# Mutating a nanobody against a Pedobacter DjlA domain protein

The starting design is a 121-residue nanobody set against a co-chaperone DjlA N-terminal domain-containing protein from Pedobacter. All structures and effects described here come from computational prediction of the interface, not from measurement. Residues are numbered sequentially along each chain, without an antibody numbering scheme.

Target: MLRRDLITAEIQKLAQVLARIMGLKLEGKLAEADDLLMESLVNNFGITPEELFSSNSSEFEALLTEKEFPAEKLEMLSQFLYSQFDPSVINPRNDSFAEKLYLIYYLLETKHHIINMTNLDRQKLVDQYLNT

Starting design: QVQLVESGGGLVQAGGSLRLSCAASGFTFSRNIMHWYRQAPGKEREWVAAINAGGGSTHYADSVKGRFTISRDNAKNTVYLQMNSLKPEDTAVYYCNVGVKVGEYSREHYWGQGTQVTVSS

Co-folded model of the target and the binder:
Amino acid sequence: MLRRDLITAEIQKLAQVLARIMGLKLEGKLAEADDLLMESLVNNFGITPEELFSSNSSEFEALLTEKEFPAEKLEMLSQFLYSQFDPSVINPRNDSFAEKLYLIYYLLETKHHIINMTNLDRQKLVDQYLNT
Amino acid sequence: QVQLVESGGGLVQAGGSLRLSCAASGFTFSRNIMHWYRQAPGKEREWVAAINAGGGSTHYADSVKGRFTISRDNAKNTVYLQMNSLKPEDTAVYYCNVGVKVGEYSREHYWGQGTQVTVSS
């Protein structure tokens, strides 16, 4: 089995988990959606809540470098974090999501050369949250 | 150099009021979200309130909602916390906090020294 076939299969499974998180949010089951997100970050990305919420940008960048995610998996991580980002609410949790998202979009563009309208729009929204 | 200096703490009886101030320097104050936190003895530091750069959007922890008001004066580089209907449970050291962009894609969080608030029963 080729490495790209394994990556594609992993990304498809991650997309199903993301869809379930979004479905729980739409049903108003916000605590269950959050629990599933945190569980998936640990199990599928190796990222703990402490690493997500208590690290600064440079520590989180070092963590991502150590994980060596393929570009597709890093992009999926951005979608997971964005699913729980609410720019209408200012609190430490949203600050952490915004800071980590901004870093991930920067890495996708500059190191992985992924440029698309969705990521550009979301990066702008995150930047506006952090700076306005 | 980023500096945050809290003031206005003190001893007050339950039901009383205090107004905290946080004087900021070393960054563009008017472009940054400001936060208040507190840390009670033997407890972890907890978030209290936030205000956006322009001052038009405010958010509060459930434990203080309706009693505390965060505000800012961008001309004076100062953020405030008006604390009304104080309870003994509000006894803590109060800190202001800001995340400032220090690189192209990185932020550092800065804290003041804190100001003690003691609410007696």
């Amino acid at each position: 089995m080729l490495r790209r076939d394994l990556i594609t299969a992993e990304i498809q499974k991650l997309a199903q988990v993301l869809a379930r998180i979004m479905g729980l949010k739409l049903e108003g089951k916000l605590a269950e959606a959050d629990d599933l997100l945190m569980e998936s970050l640990v199990n599928n990305f190796g990222i703990t809540p402490e690493e997500l919420f208590s690290s600064n940008s440079s520590e989180f960048e070092a963590l991502l470098t150590e994980k060596e995610f393929p570009a597709e998996k890093l992009e999926m991580l951005s979608q997971f974090l964005y699913s729980q980002f609410d720019p209408s609410v200012i609190n430490p949790r949203n600050d952490s999501f915004a800071e980590k998202l901004y870093l991930i979009y920067y890495l996708l563009e500059t190191k992985h050369h992924i440029i698309n309208m969705t990521n550009l729009d979301r990066q702008k929204l995150v930047d506006q949250y952090l700076n306005t | 150099q980023v500096q945050l200096v809290e003031s206005g703490g003190g001893l007050v009886q339950a039901g009383g009021s205090l107004r905290l101030s946080c004087a900021a320097s070393g960054f563009t104050f008017s472009r940054n979200i400001m936060h208040w936190y507190r840390q009670a003895p033997g407890k972890e530091r907890e978030w209290v309130a936030a205000i956006n750069a322009g001052g038009g959007s405010t958010h509060y922890a459930d434990s203080v909602k309706g009693r505390f008001t965060i505000s800012r004066d961008n001309a004076k580089n100062t953020v405030y916390l008006q604390m009304n209907s104080l309870k003994p449970e509000d006894t803590a050291v109060y800190y202001c906090n800001v995340g400032v962009k220090v690189g192209e894609y990185s932020r550092e969080h800065y804290w003041g020294q804190g100001t003690q608030v003691t609410v007696s029963s």

The nanobody covers two patches. Its Ile33, His35, Tyr37, Trp47, Ala50 and His59 gather around the target stretch from Ser88 to Asp95, while its Ala53 meets target Thr132. In CDR3, Tyr105, Arg107 and His109 lie against a helical surface that includes target Ser57, Glu61, Glu99 and Tyr102. Each mutant is made from the working design, the best found so far, and compared with it.

## 1. I51V/S57L

The I51V/S57L mutations do essentially nothing to predicted binding. In CDR2, Leu57 packs against target Ile90, which the serine only grazed, and Val51 now brushes it too. Binder Ile33 loses its contact with that same residue, however, so one hydrophobic contact may simply replace another. The working design is unchanged.

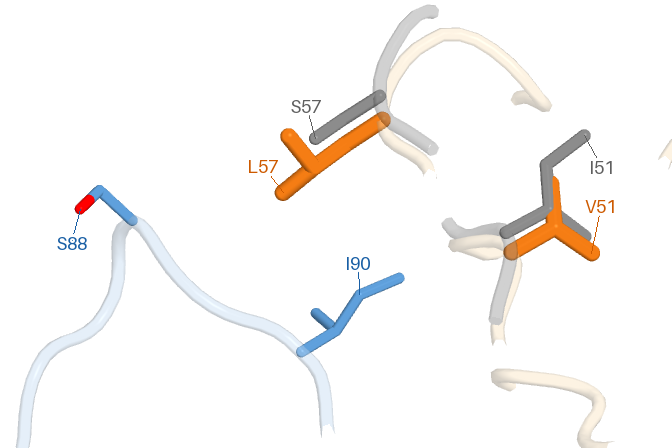
I51V/S57L near target Ser88 and Ile90, with old side chains gray, new ones orange and target residues blue. Only one of the repeated predictions is pictured each time, with dashes for its possible hydrogen bonds; some don't hold up in repeat predictions, and the text doesn't count them.

## 2. R31I/A53D

If the binder acquires R31I/A53D, the complex is expected to be far less stable. No reliable pose emerges, and the pair is dropped. In CDR1, Arg31 only skims target Leu130 and Asn131, whereas CDR2's Ala53 rests on target Thr132 and shares a backbone hydrogen bond with it. A larger, charged aspartate may fit poorly there, though either mutation could be responsible.

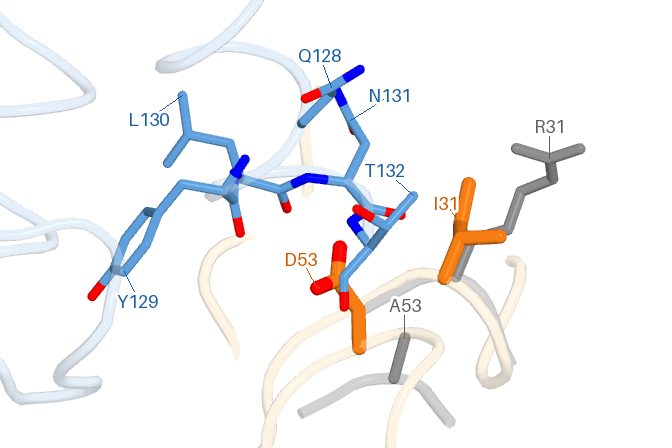
R31I/A53D laid onto the earlier pose, beside target Gln128 through Thr132.

## 3. E104Y/Y105L

Relative to the working design, E104Y/Y105L makes the predicted interaction much weaker. The mutant has no dependable pose and is set aside. Binder Glu104 makes only glancing contact, but Tyr105 hydrogen-bonds to target Glu61 and lies against target Tyr102, Leu103 and Tyr106. Leucine has neither the hydroxyl nor the broad ring, which may explain the loss.

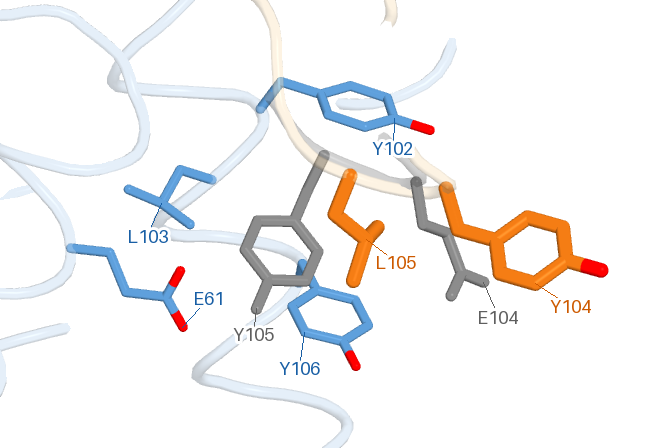
E104Y/Y105L beside target Glu61, Tyr102, Leu103 and Tyr106.

## 4. K101R/S106L

The K101R/S106L mutant is predicted to bind the target far better. In CDR3, Arg101 packs against target Tyr102, where the lysine had no steady contact. Leu106 covers target Ser57 and Ser58, a surface the small serine hardly reached, and binder Glu108 gains a hydrogen bond to target Ser58. Fuller packing probably helps seat the loop. Both mutations enter the working design.

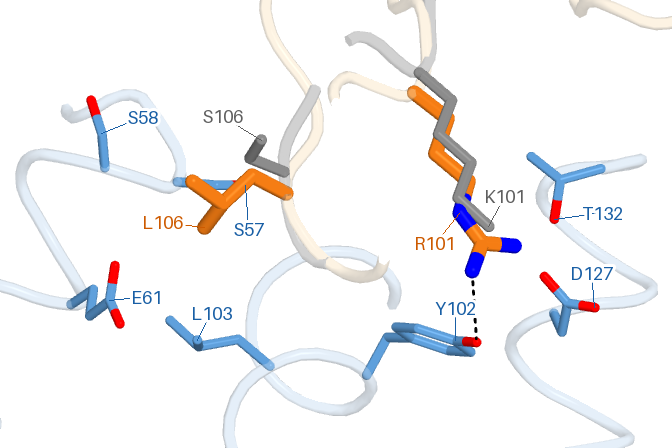
K101R/S106L with target residues including Ser57, Ser58, Glu61 and Tyr102.

## 5. S57G/R101L

S57G/R101L is predicted to enhance affinity, and it becomes the working design. The mutated residues do not explain why: Leu101 gives up the arginine's contact with target Tyr102, and Gly57 grazes target Ile90 just as serine did. Elsewhere, binder Asn52 now packs on that isoleucine and His59 hydrogen-bonds to its backbone, suggesting that CDR2 settles more closely.

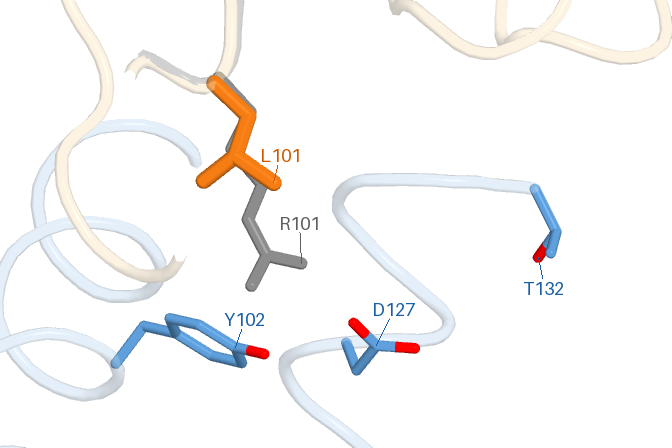
R101L with target Tyr102, Asp127 and Thr132.

## 6. I33W/H35T

In mutant I33W/H35T, predicted binding is sharply diminished. With no credible pose, it goes no further. In CDR1, Ile33 touches target Ile90 and Tyr129, while His35 lies against target Asn91 and hydrogen-bonds to target Asp95. Tryptophan may crowd the first site, and threonine may be too short to serve the second.

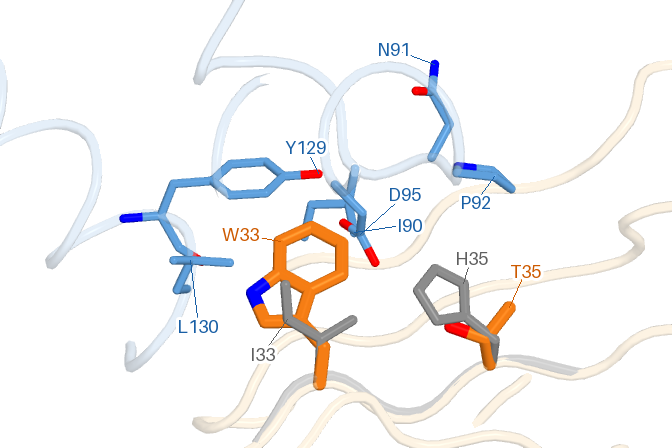
I33W/H35T laid onto the earlier pose, near target Ile90, Asn91, Asp95 and Tyr129.

## 7. N52D/Y105W

What N52D/Y105W does to predicted binding is reduce it greatly. The pose becomes uncertain, and neither mutation is kept. Binder Asn52 packs on target Ile90 and Thr132, so aspartate would put a charge beside a hydrophobic side chain. Tryptophan is aromatic, but its larger ring may not fit where binder Tyr105 meets target Tyr102 and Tyr106.

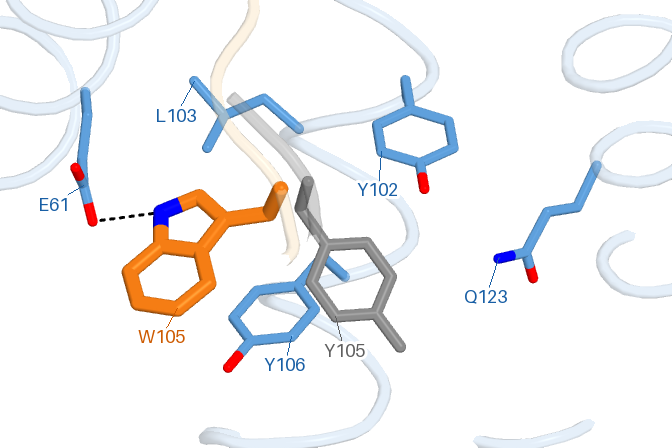
Y105W beside target Glu61, Tyr102, Leu103 and Tyr106.

## 8. G54L/Y105L

With G54L/Y105L, the modelled complex is far less stable. It cannot be placed with confidence, so the working design stands. In CDR2, Gly54 lightly touches target Thr132, and leucine could strain the loop there. Y105L again removes a ring from the target's tyrosines. Its recurrence alongside a different mutation points toward position 105 without isolating it.

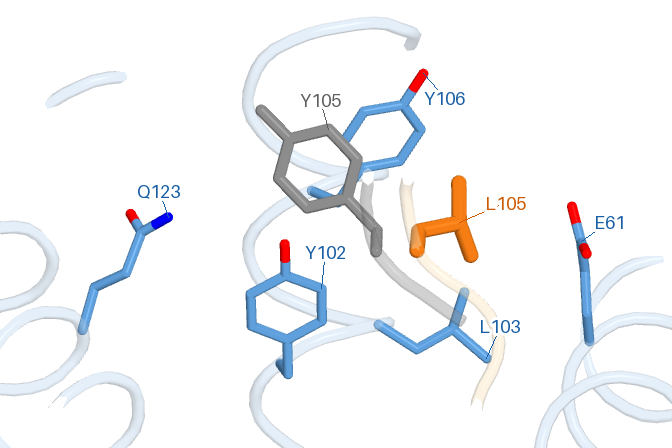
Y105L with target Glu61, Tyr102, Leu103, Tyr106 and Gln123.

## 9. Y105L/R107G

Compared with the working design, Y105L/R107G greatly weakens the predicted interaction. It yields no trustworthy pose and is discarded. Besides the ring of Tyr105, the binder loses the side chain of Arg107, which spans target Glu99 and Leu130 and hydrogen-bonds to target Asn131. Glycine's flexibility may also loosen the backbone hydrogen bonds to target Ser57.

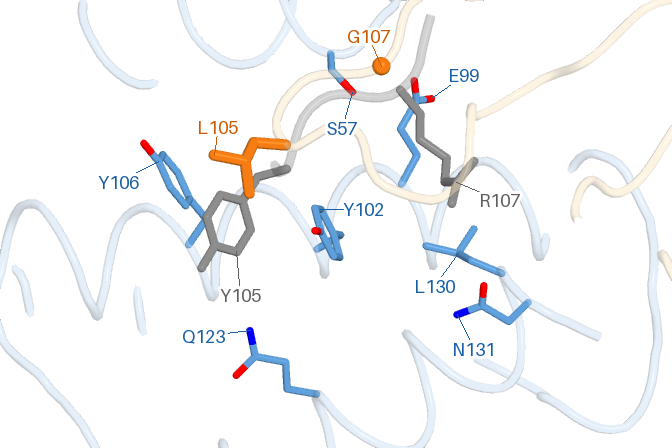
Y105L/R107G among target Ser57, Glu99, Tyr102, Tyr106, Leu130 and Asn131.

## 10. Y105M/L106H

The Y105M/L106H mutant is expected to bind far worse and is not retained. Locally it looks reasonable: Met105 packs on target Glu61, Leu103 and Tyr106, although it leaves target Tyr102, and His106 adds a hydrogen bond to target Glu61. Binder Leu101 and Glu104 gain contacts as well. At the other patch, however, binder His35 loses its packing on target Asn91, Asn52 leaves target Ile90, and His59 loses its bond to that residue's backbone. The altered CDR3 may fit at the expense of the rest.

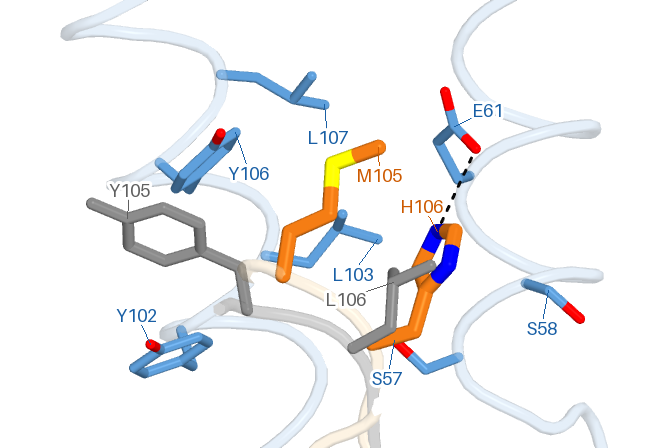
Y105M/L106H near target Ser57, Ser58, Glu61, Leu103 and Tyr106.

## 11. G57S/R107Y

The predicted effect of G57S/R107Y is higher affinity. Binder position 57 returns to serine, still only brushing target Ile90. Tyr107 preserves the arginine's hydrogen bonds to target Ser57 and Asn131 and its packing on target Glu99 and Leu130. It also reaches target Tyr102, as binder Leu101 now does. This added packing plausibly accounts for the gain, and both mutations are carried forward.

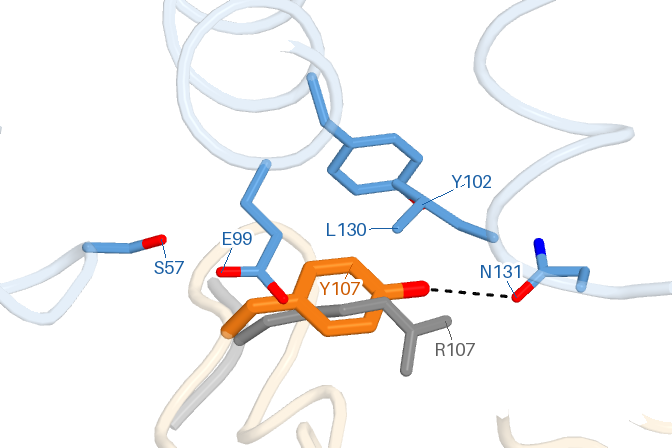
R107Y among target Ser57, Glu99, Tyr102, Leu130 and Asn131.

## 12. I33V/Y107R

Mutant I33V/Y107R shows greatly diminished binding in the prediction. The shorter Val33 keeps target Ile90 but no longer reaches target Tyr129, and Arg107 gives up target Tyr102. Binder His35 and Asn52 also lose packing, and His59 loses its bond to the backbone of target Ser88. Both patches appear to loosen, and the working design stays as it is.

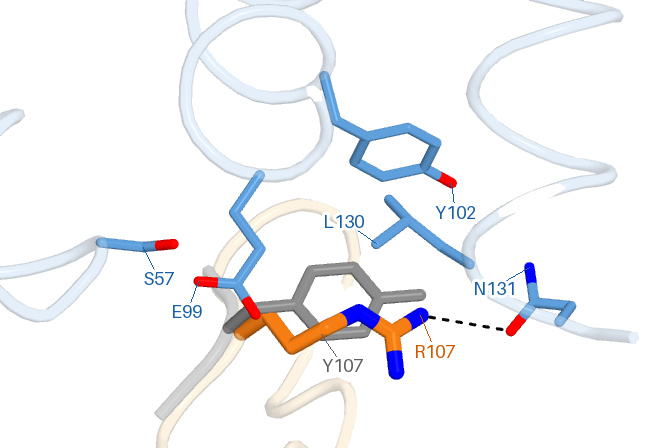
Y107R beside target Ser57, Glu99, Tyr102, Leu130 and Asn131.

## 13. L106S/Y107R

The L106S/Y107R pair reduces predicted binding and is not adopted. Binder Ser106 scarcely touches the surface that leucine covered at target Ser57, Ser58 and Glu61, and Arg107 again misses target Tyr102. Binder His35 loses packing on target Asn91, and His109 loses a hydrogen bond to target Asn56. The decline is smaller than with I33V/Y107R, suggesting that shortening Ile33 costs more than removing Leu106.

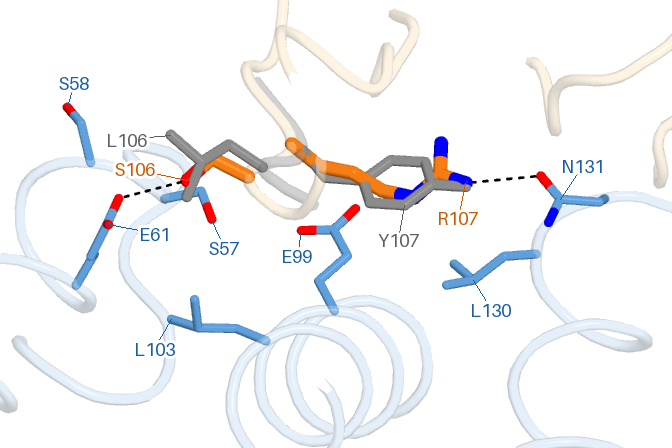
L106S/Y107R near target Ser57, Ser58, Glu61, Glu99 and Leu130.

## 14. A53L/Y107W

Should the binder take on A53L/Y107W, the complex is predicted to be much less stable. No convincing pose results, and the mutant is abandoned. Leu53 adds bulk where alanine sits against target Thr132. Trp107 puts a wider ring among target Glu99, Tyr102 and Leu130 and may not preserve the hydrogen bond to target Asn131. Crowding at either site is plausible.

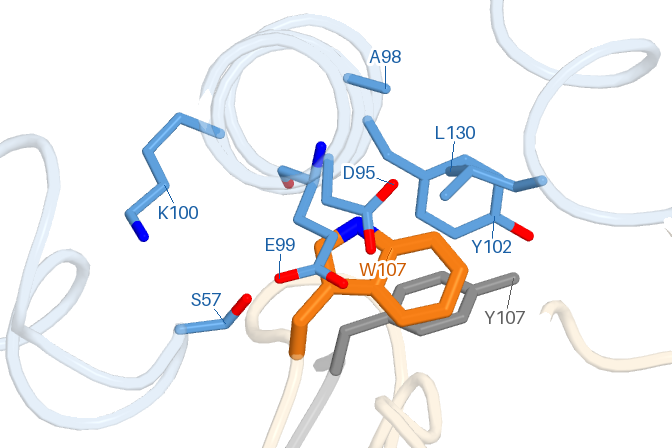
Y107W laid onto the earlier pose, near target Ser57, Glu99, Tyr102 and Leu130.

## 15. Y105D/Y107I

Against the working design, Y105D/Y107I makes the computed interaction far weaker. It too lacks a reliable pose and is dropped. Asp105 would bring a negative charge toward target Glu61, to which the tyrosine hydrogen-bonds, and offer little surface to target Leu103 and Tyr106. Ile107 is shorter than tyrosine and has no polar group for target Asn131.

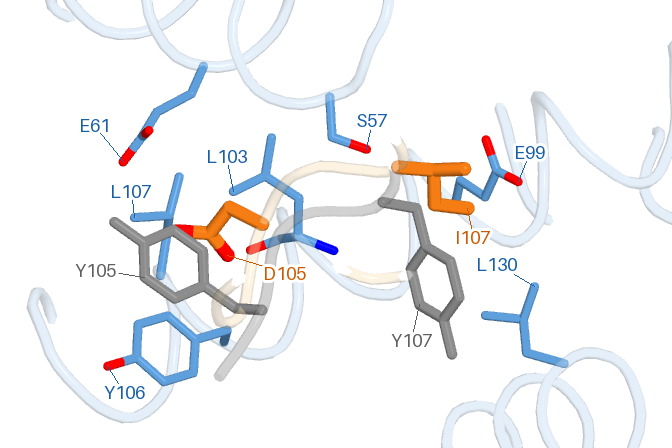
Y105D/Y107I laid onto the earlier pose, near target Glu61, Glu99, Leu103, Tyr106 and Leu130.

## The final design and what the target favors

The best design is mutant 11, which differs from the start by K101L/S106L/R107Y. It has a confidently modelled interface and is predicted to bind far better than the starting nanobody.

Final design: QVQLVESGGGLVQAGGSLRLSCAASGFTFSRNIMHWYRQAPGKEREWVAAINAGGGSTHYADSVKGRFTISRDNAKNTVYLQMNSLKPEDTAVYYCNVGVLVGEYLYEHYWGQGTQVTVSS

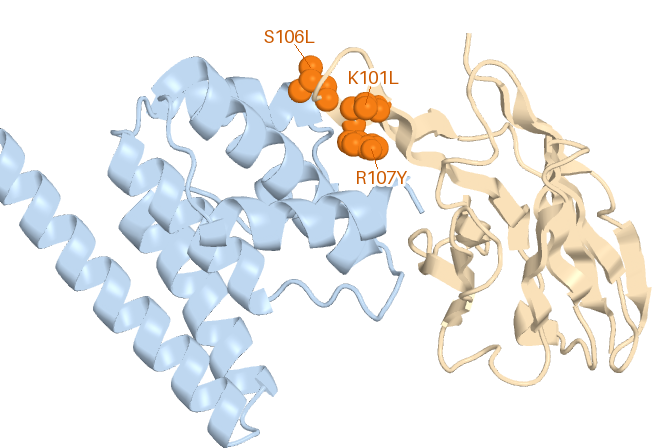
The final complex, with the target pale blue, the binder pale orange and side chains that differ from the start as orange spheres.

Because the mutations came in pairs, preferences at single positions remain inferences. In CDR3, the predictions favor Tyr105 against target Glu61, Leu103 and Tyr106, and every mutant replacing it fares far worse. They favor a leucine at 106 covering target Ser57, Ser58 and Glu61. At 107 they favor a long side chain with a polar tip for target Asn131: arginine serves, but tyrosine also reaches target Tyr102, where binder Leu101 joins it.

At the other patch, the predictions favor Ile33 spanning target Ile90 and Tyr129, His35 bonding to target Asp95, and small residues at 53 and 54 beside target Thr132. Binder Tyr37 and Trp47 on target Pro92, and His59 along the adjoining loop, support the pose but remain untested. The changes to avoid appear to be tryptophan at 33, 105 or 107, new negative charge at 52, 53 or 105, and any CDR3 contact gained at the cost of the hold around target Ile90.